A binder for this site on Protein TonB from Lishizhenia faces a mixed chemical problem: an exposed strand edge offers backbone hydrogen bonds, hydrophobic side chains lie on either side of it, and charged residues line the rim.

Target sequence: MKFTKFCLALSLCLMVFGIQAQENPEVPTTTPDEVATFVGGQKAMMTYLIDHVRYPDSAKQEGISGKVYLRFVVEKDGSISSVEVLKGVNELLDAQAKKAIEEMPAWTPAVADGLKVRSYVTLPINFELAK

Starting design, a 67-residue minibinder: SYEDREGGYINFMLYMPLFKDLEEYYRLFDELQAEFRREYGDIKDPREYYEAYWEFQEKWYAKKAAQ

This is the structural model for those sequences.
């Protein structure tokens, strides 16, 4: 009887401590323990980008080229959000690159401290004229 | 798409897991592009281009990771 009452009191204290420890990190991390990855790896991501990023004919004819740098968030469920052009070329090329990122399938999310976390990803896309 | 290769290429730096300095990231992408062009020149066949680009990038990332 004494040991049973003692064990019950100790269990209640442990439950209260466990409930209070939860924190919700809302800011995407830049330093996860495991980075977010495109499902199928980097070769699958290359295949996706080749298939979904178009070099507009009008841009090629006008000699418009350059690097579009995008940043986006991979959410805890792997979905893509907050796609932003950090450094662009023009409205046309920037839109092509942005659309391709927005249409990506879900990623494997980043991990920090054994938990899935929101993370930033930066991805540059180069539009280069053929010679 | 491969059909869009007439007159222009799309290429990219495959994701670098940790990025702390945007200016260094911009410089590394410029370096990768310049090194690829120096080694392979102008490849006209789109499939050949992207196979070469893939193989080049794997070696390039491996070299950077060893530093």
């Amino acid at each position: 009887m004494k040991f049973t009452k003692f064990c019950l009191a100790l269990s209640l204290c442990l439950m209260v401590f466990g409930i209070q420890a939860q924190e919700n990190p809302e800011v995407p991390t830049t330093t996860p323990d495991e980075v977010a990855t495109f499902v199928g790896g980097q070769k699958a991501m290359m295949t996706y980008l080749i298939d979904h990023v178009r070099y507009p004919d009008s841009a090629k004819q006008e000699g418009i080229s350059g690097k579009v740098y995008l940043r986006f968030v991979v959410e805890k469920d792997g979905s893509i959000s907050s796609v932003e052009v950090l450094k662009g070329v023009n409205e046309l090329l920037d839109a092509q690159a942005k659309k391709a990122i927005e249409e990506m399938p879900a990623w494997t999310p980043a991990v920090a401290d054994g938990l899935k976390v929101r993370s930033y990803v930066t991805l540059p896309i180069n539009f280069e004229l053929a010679k | 798409s491969y059909e869009d290769r007439e007159g222009g290429y799309i290429n990219f730096m495959l994701y670098m897991p940790l990025f702390k300095d945007l200016e260094e990231y911009y410089r590394l992408f410029d370096e990768l592009q310049a090194e690829f062009r120096r080694e392979y020149g102008d490849i006209k066949d789109p499939r050949e281009y992207y196979e070469a680009y893939w193989e080049f990038q794997e070696k390039w990332y491996a070299k950077k990771a060893a530093q």

The binder lays a short strand, Tyr9 to Asn11, along TonB Asn126 to Glu128. Its first helix covers the target's sheet around Tyr69, while a loop and its second helix meet the target helix bearing Met46 and Ile50. All structures and effects on binding described here are computed, judged from predicted interfaces rather than measured.

## Step 1: Leu14 and Phe29

With p.Leu14Ile/p.Phe29Ile, predicted affinity is lower than at the start. Binder Leu14 had rested on TonB Gln42, Met45 and Met46, and binder Phe29 on TonB Lys67, Tyr69, Pro124 and Asn126. The variant cannot be placed reliably, and neither substitution can be singled out.

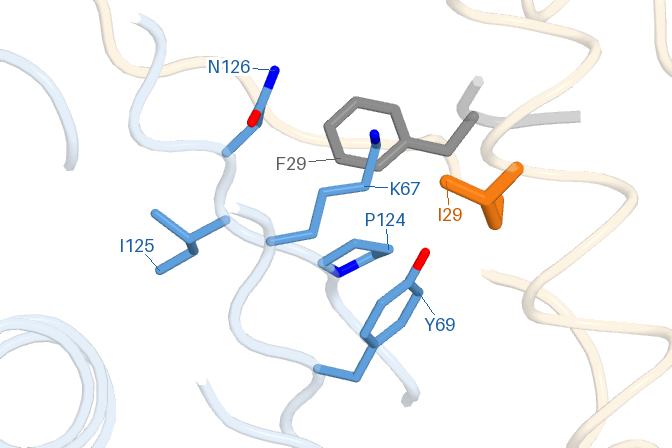
The p.Phe29Ile site, with the old side chain gray, the new one orange, and TonB Lys67, Tyr69, Pro124 and Asn126 blue. Each close-up shows one of several predicted models, with close polar atoms joined by dashes; the description keeps to bonds found in a majority of the models.

## Step 2: Glu6

The charge reversal p.Glu6Lys leaves predicted binding essentially unchanged. Either residue hydrogen-bonds to TonB Lys60 through its backbone, which probably explains the indifference. The starting design remains the running best.

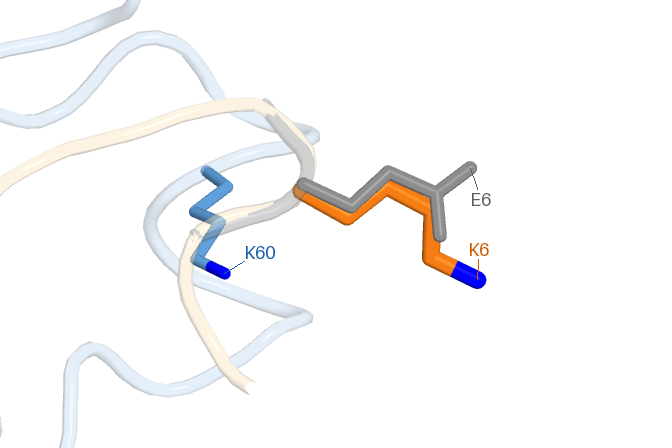
The p.Glu6Lys site beside TonB Lys60.

## Step 3: Ile10, Asn11 and Phe12

The triple p.Ile10Phe/p.Asn11Leu/p.Phe12Trp is a better predicted binder and becomes the running best. Binder residue 10 exchanges TonB Tyr55 and Phe127 for Leu49, Ile50 and Ile125. Leu11 keeps the backbone pairing with TonB Asn126 but gives up asparagine's side-chain hydrogen bonds, and Trp12 covers TonB Met46 and Leu49. Binder Tyr49 also gains a hydrogen bond to TonB Glu128. Added hydrophobic burial may be responsible, though this step cannot assign the credit.

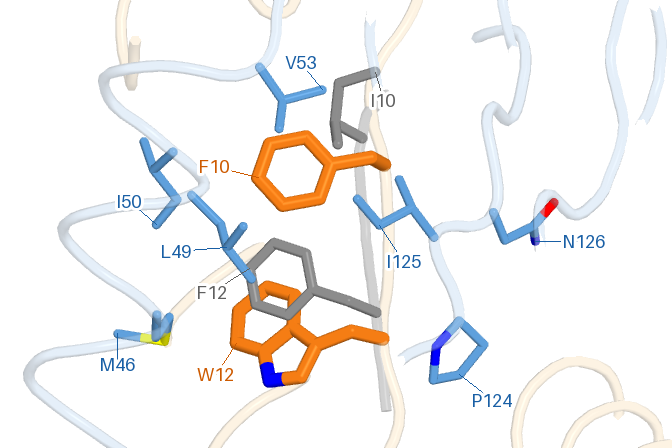
The p.Ile10Phe/p.Phe12Trp pair among TonB Met46, Leu49, Ile50, Val53 and Ile125.

## Step 4: Glu6 and Phe29

Together, p.Glu6Gln/p.Phe29Met are predicted to impair binding severely, and no dependable complex emerges. Since position 6 tolerated lysine, I suspect the loss of the flat ring against TonB Tyr69 and Pro124, though it is not tested alone.

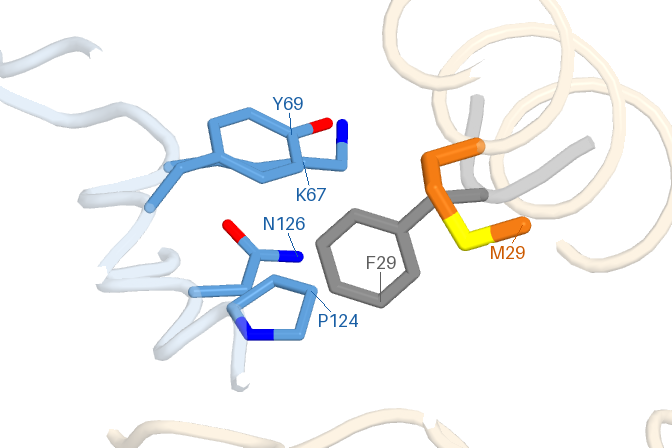
The p.Phe29Met site facing TonB Lys67, Tyr69, Pro124 and Asn126.

## Step 5: Asp4, Trp12 and Lys20

The modelled interface deteriorates with p.Asp4Asn/p.Trp12Tyr/p.Lys20Thr. Binder residue 12 leaves TonB Met46 and Leu49 to pair with the backbone of Asn126, while binder Tyr9 loses its pairing with TonB Glu128. This looks like a strand slipping out of register. The other two substituted residues only graze the target.

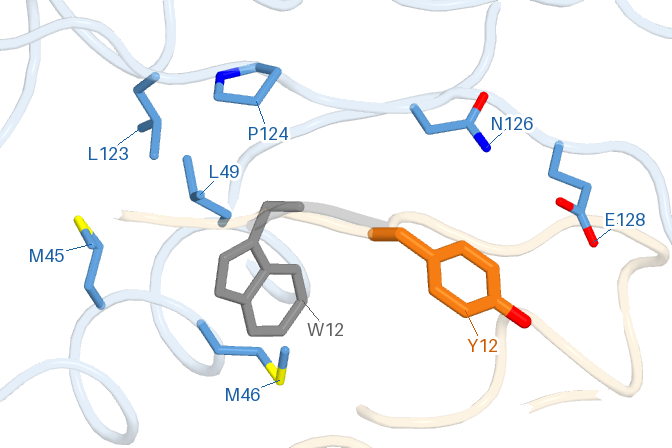
The p.Trp12Tyr site with TonB Met46, Leu49, Asn126 and Glu128.

## Step 6: Ser1, Gln33 and Glu51

For p.Ser1Ala/p.Gln33Asn/p.Glu51Gln, predicted affinity is much lower. Binder Gln33 had hydrogen-bonded to TonB Asn126, and Glu51 had formed a salt bridge with TonB Lys43. Shortening one and neutralizing the other could weaken both links, but the variant's placement is too uncertain to check.

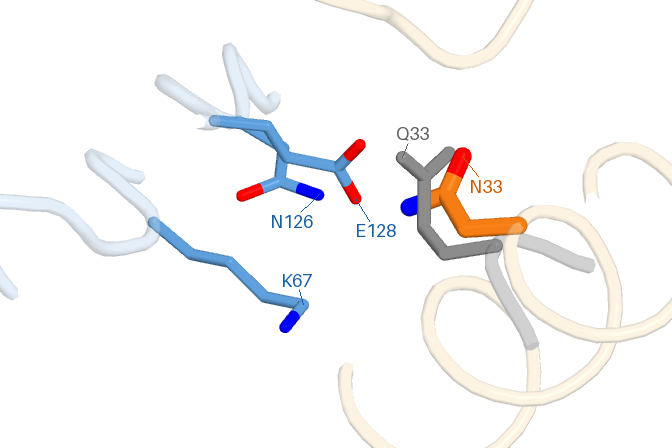
The p.Gln33Asn site near TonB Lys67, Asn126 and Glu128.

## Step 7: Phe29

On its own, p.Phe29Trp is expected to hurt binding badly. The binder no longer finds a credible position. The space among TonB Lys67, Tyr69, Pro124 and Asn126 apparently suits a phenyl ring better than the bulkier indole.

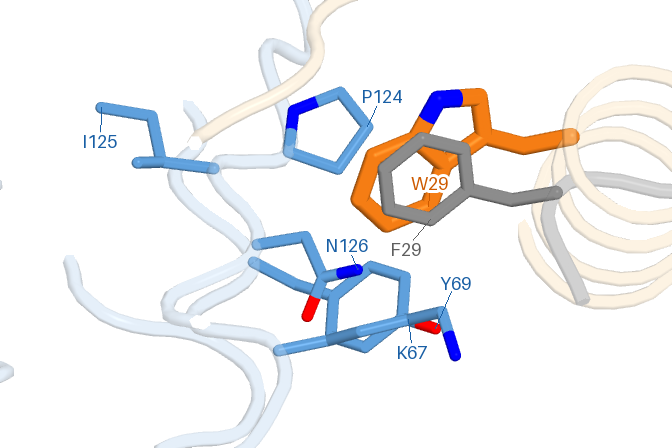
The p.Phe29Trp site against TonB Lys67, Tyr69, Pro124 and Asn126.

## Step 8: Tyr15 and Tyr26

With p.Tyr15Pro/p.Tyr26Met the modelled interface improves, and both substitutions join the running best. Binder Tyr15 had touched TonB Val35; proline instead nestles against Met45, Val121 and Leu123 of the target, and may also stiffen the loop. Binder Met26 keeps the tyrosine's partners, TonB Tyr69 and Lys87, while binder Gln33 gains a hydrogen bond to TonB Lys67.

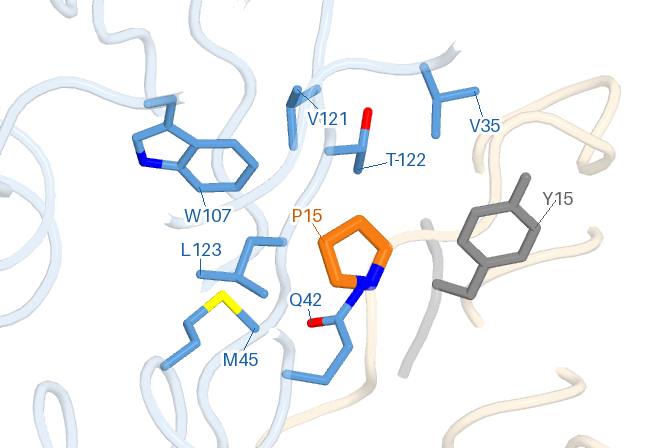
The p.Tyr15Pro site with TonB Val35, Met45, Val121 and Leu123.

## Step 9: Asp4

The single substitution p.Asp4Ile gives a far poorer predicted binder. In the running best, Asp4 forms a salt bridge with TonB Arg54, whereas isoleucine finds no lasting partner. Trading a charge pair for an unsatisfied hydrophobic group is the likely cost.

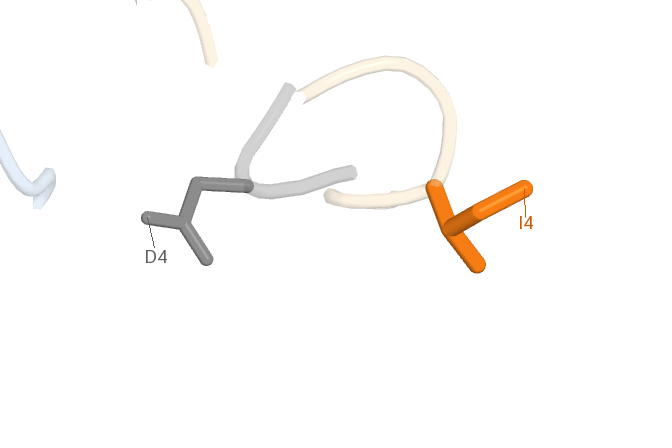
The p.Asp4Ile site, with the old binder laid onto the new pose and no target residue close enough to draw.

## Step 10: Leu11, Met13 and Leu14

Introducing p.Leu11Lys/p.Met13Lys/p.Leu14His sharply lowers predicted affinity. These binder residues had met TonB Asn126, Pro124 and Gln42, respectively. The segment may not tolerate so much charge and polarity, though there is no trustworthy pose to inspect.

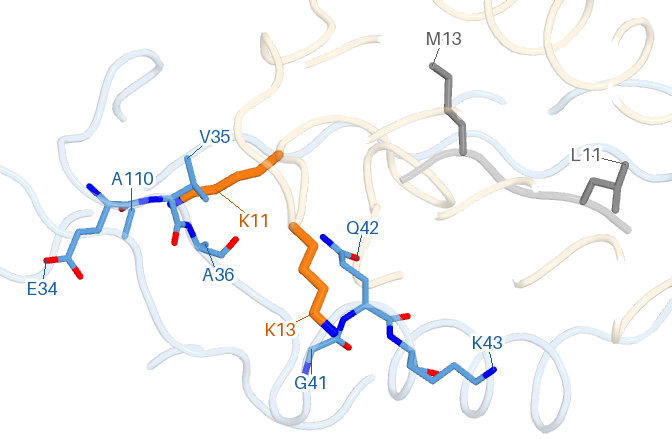
The p.Leu11Lys/p.Met13Lys pair, with the variant laid onto the earlier design's pose near TonB Val35, Gln42 and Lys43.

## Step 11: Asp4, Tyr9 and Gly41

The combination p.Asp4Gln/p.Tyr9Ser/p.Gly41Tyr is predicted to impair binding greatly. The salt bridge to TonB Arg54 disappears again. Binder Ser9 preserves the backbone pairing with TonB Glu128 but lacks the ring's contact with Ala130 of the target. Both losses may count; binder residue 41 stays clear of the interface.

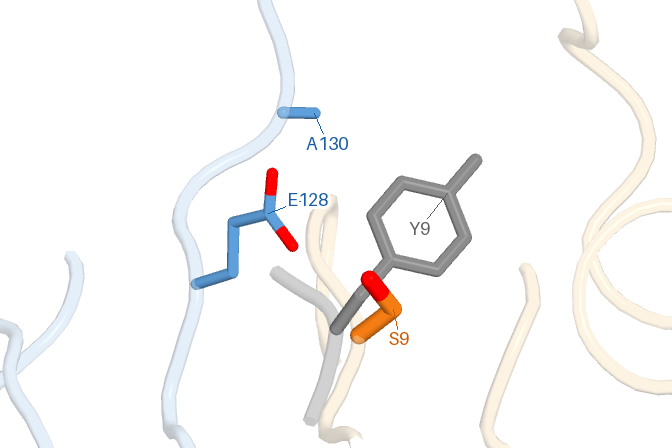
The p.Tyr9Ser site alongside TonB Glu128 and Ala130.

## Step 12: Arg5, Phe29 and Arg37

With p.Arg5Leu/p.Phe29Trp/p.Arg37Glu, the modelled interface deteriorates markedly. Binder residue 5 loses its hydrogen bond to the TonB Ile50 backbone, and residue 29 loses TonB Tyr69. Glu37 pairs with TonB Lys131 but puts a negative charge beside TonB Glu128, the arginine's former partner. After step 7, the tryptophan alone could account for the result.

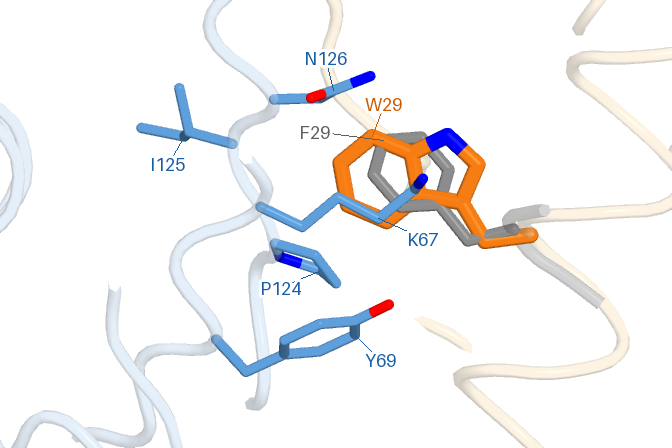
The p.Phe29Trp site amid TonB Lys67, Tyr69, Pro124 and Asn126.

## Step 13: Glu51

By itself, p.Glu51Met is expected to hurt binding. Glutamate had formed a salt bridge with TonB Lys43, while methionine merely brushes that lysine and the neighboring Met46. The charge seems to be what this position contributes.

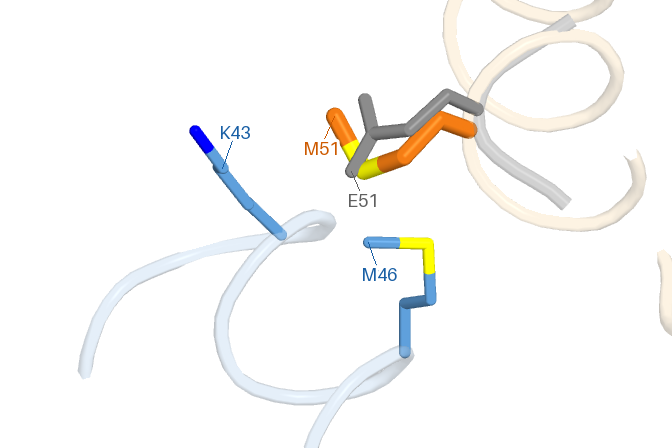
The p.Glu51Met site next to TonB Lys43 and Met46.

## Step 14: Asp4 and Leu11

The pair p.Asp4Ile/p.Leu11Tyr makes a much poorer predicted binder. The bridge to TonB Arg54 goes, and binder Tyr11 loses the backbone pairing with TonB Asn126, keeping only glancing contacts. Because isoleucine was already costly alone, the tyrosine's share is unclear.

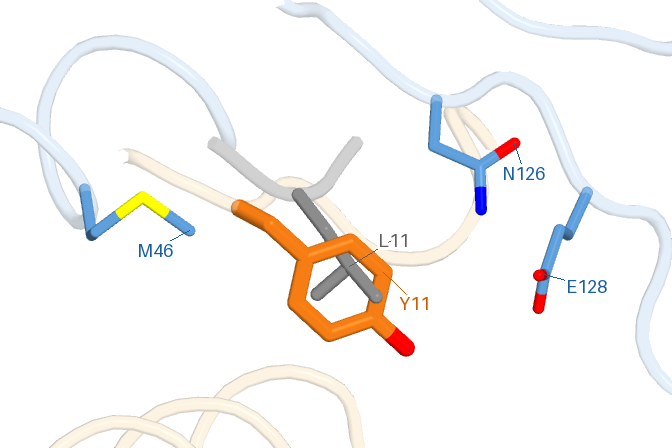
The p.Leu11Tyr site near TonB Met46, Asn126 and Glu128, with the old binder laid onto the new pose.

## Step 15: Met26 and Gly41

After p.Met26Tyr/p.Gly41Glu, predicted affinity is lower. The restored tyrosine touches TonB Tyr69 but misses Lys87, and binder Gln33 loses its hydrogen bond to TonB Lys67. This hints that methionine fits better, although replacing the glycine could disturb the binder's loop without touching the target.

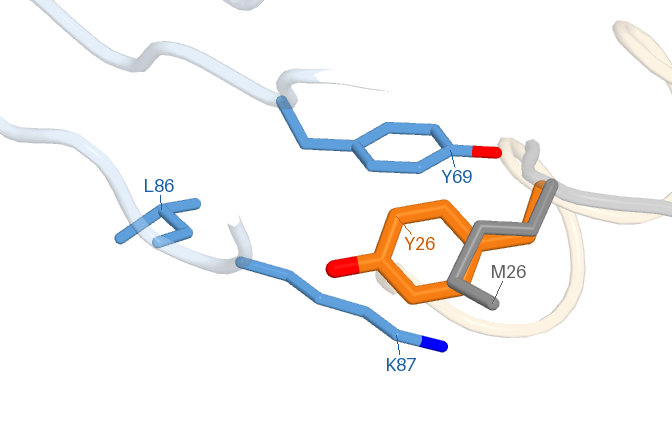
The p.Met26Tyr site by TonB Tyr69, Leu86 and Lys87.

## Step 16: Ser1, Tyr2 and Tyr25

The set p.Ser1Gly/p.Tyr2Met/p.Tyr25Trp is predicted to impair binding. The binder's first two residues let go of TonB Ile50. Tyr25 had lain on TonB Thr122 and Pro124 and hydrogen-bonded to the threonine's backbone; tryptophan, larger and lacking the hydroxyl, keeps none of this. Either region could explain the decline.

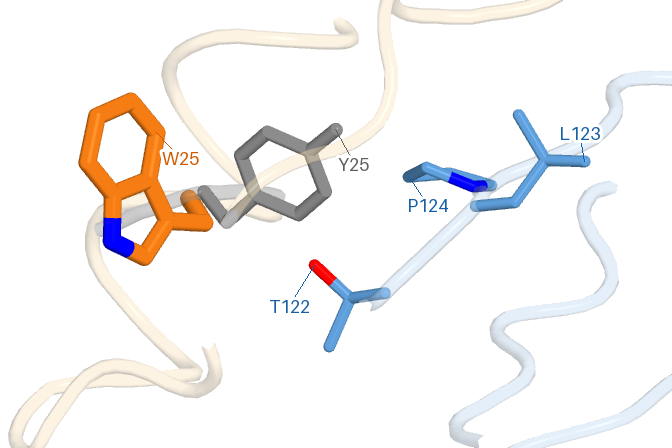
The p.Tyr25Trp site with TonB Thr122, Leu123 and Pro124.

## Step 17: Phe10

The reversion p.Phe10Ile gives much higher predicted affinity and becomes the running best. Binder residue 10 leaves TonB Leu49, Ile50 and Ile125 and returns to the target's Tyr55 and Phe127, retaining Val53. The smaller, branched side chain apparently fits this pocket better. Step 3's gain therefore probably came from position 11, position 12 or both, despite the phenylalanine.

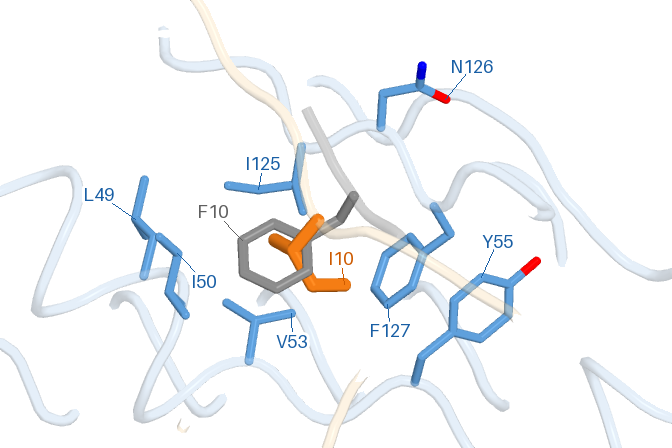
The p.Phe10Ile site among TonB Leu49, Ile50, Val53, Tyr55, Ile125 and Phe127.

## Step 18: Leu14 and Trp54

The variant p.Leu14Pro/p.Trp54Tyr is a poorer predicted binder. Both positions keep their partners, TonB Gln42 for the first and TonB Gln42, Lys43 and Met46 for the second, so direct contacts explain little. Nearby, binder Pro15 shifts from TonB Met45 to Trp107, and binder Tyr25 loses its hydrogen bond to TonB Thr122, suggesting a displaced loop.

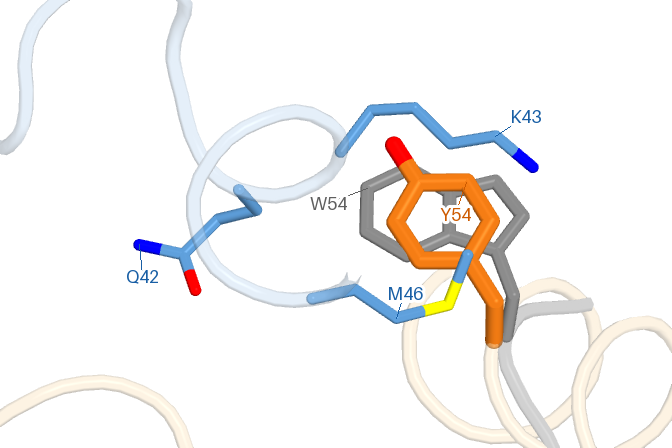
The p.Trp54Tyr site against TonB Gln42, Lys43 and Met46.

## What this target asks of a binder

The overall best comes from step 17. It carries p.Asn11Leu/p.Phe12Trp/p.Tyr15Pro/p.Tyr26Met and is a far better predicted binder than the start.

Final sequence: SYEDREGGYILWMLPMPLFKDLEEYMRLFDELQAEFRREYGDIKDPREYYEAYWEFQEKWYAKKAAQ

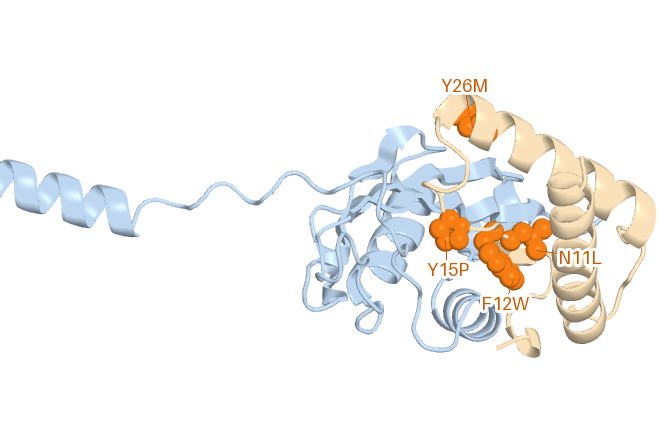
The whole final complex, with TonB pale blue, the binder pale orange, and side chains that differ from the start as orange spheres.

The predictions favor a binder strand held in register, with residues 9 and 11 paired to the backbone of TonB Glu128 and Asn126, flanked by well-sized hydrophobic groups. The clearest preferences are isoleucine over phenylalanine at binder position 10 and phenylalanine over tryptophan at 29. The binder's Leu11, Trp12, Pro15, Tyr25 and Met26 also appear favorable, though that evidence comes from combined substitutions.

At the rim, the predictions favor acidic binder residues at 51, opposite TonB Lys43, and at 4, although the latter's bridge to TonB Arg54 is not a steady feature of the final model. Binder Arg37 complements TonB Glu128. They disfavor removing those acidic charges, changing Phe29, and loading the binder's 11 to 14 segment with charged or polar side chains.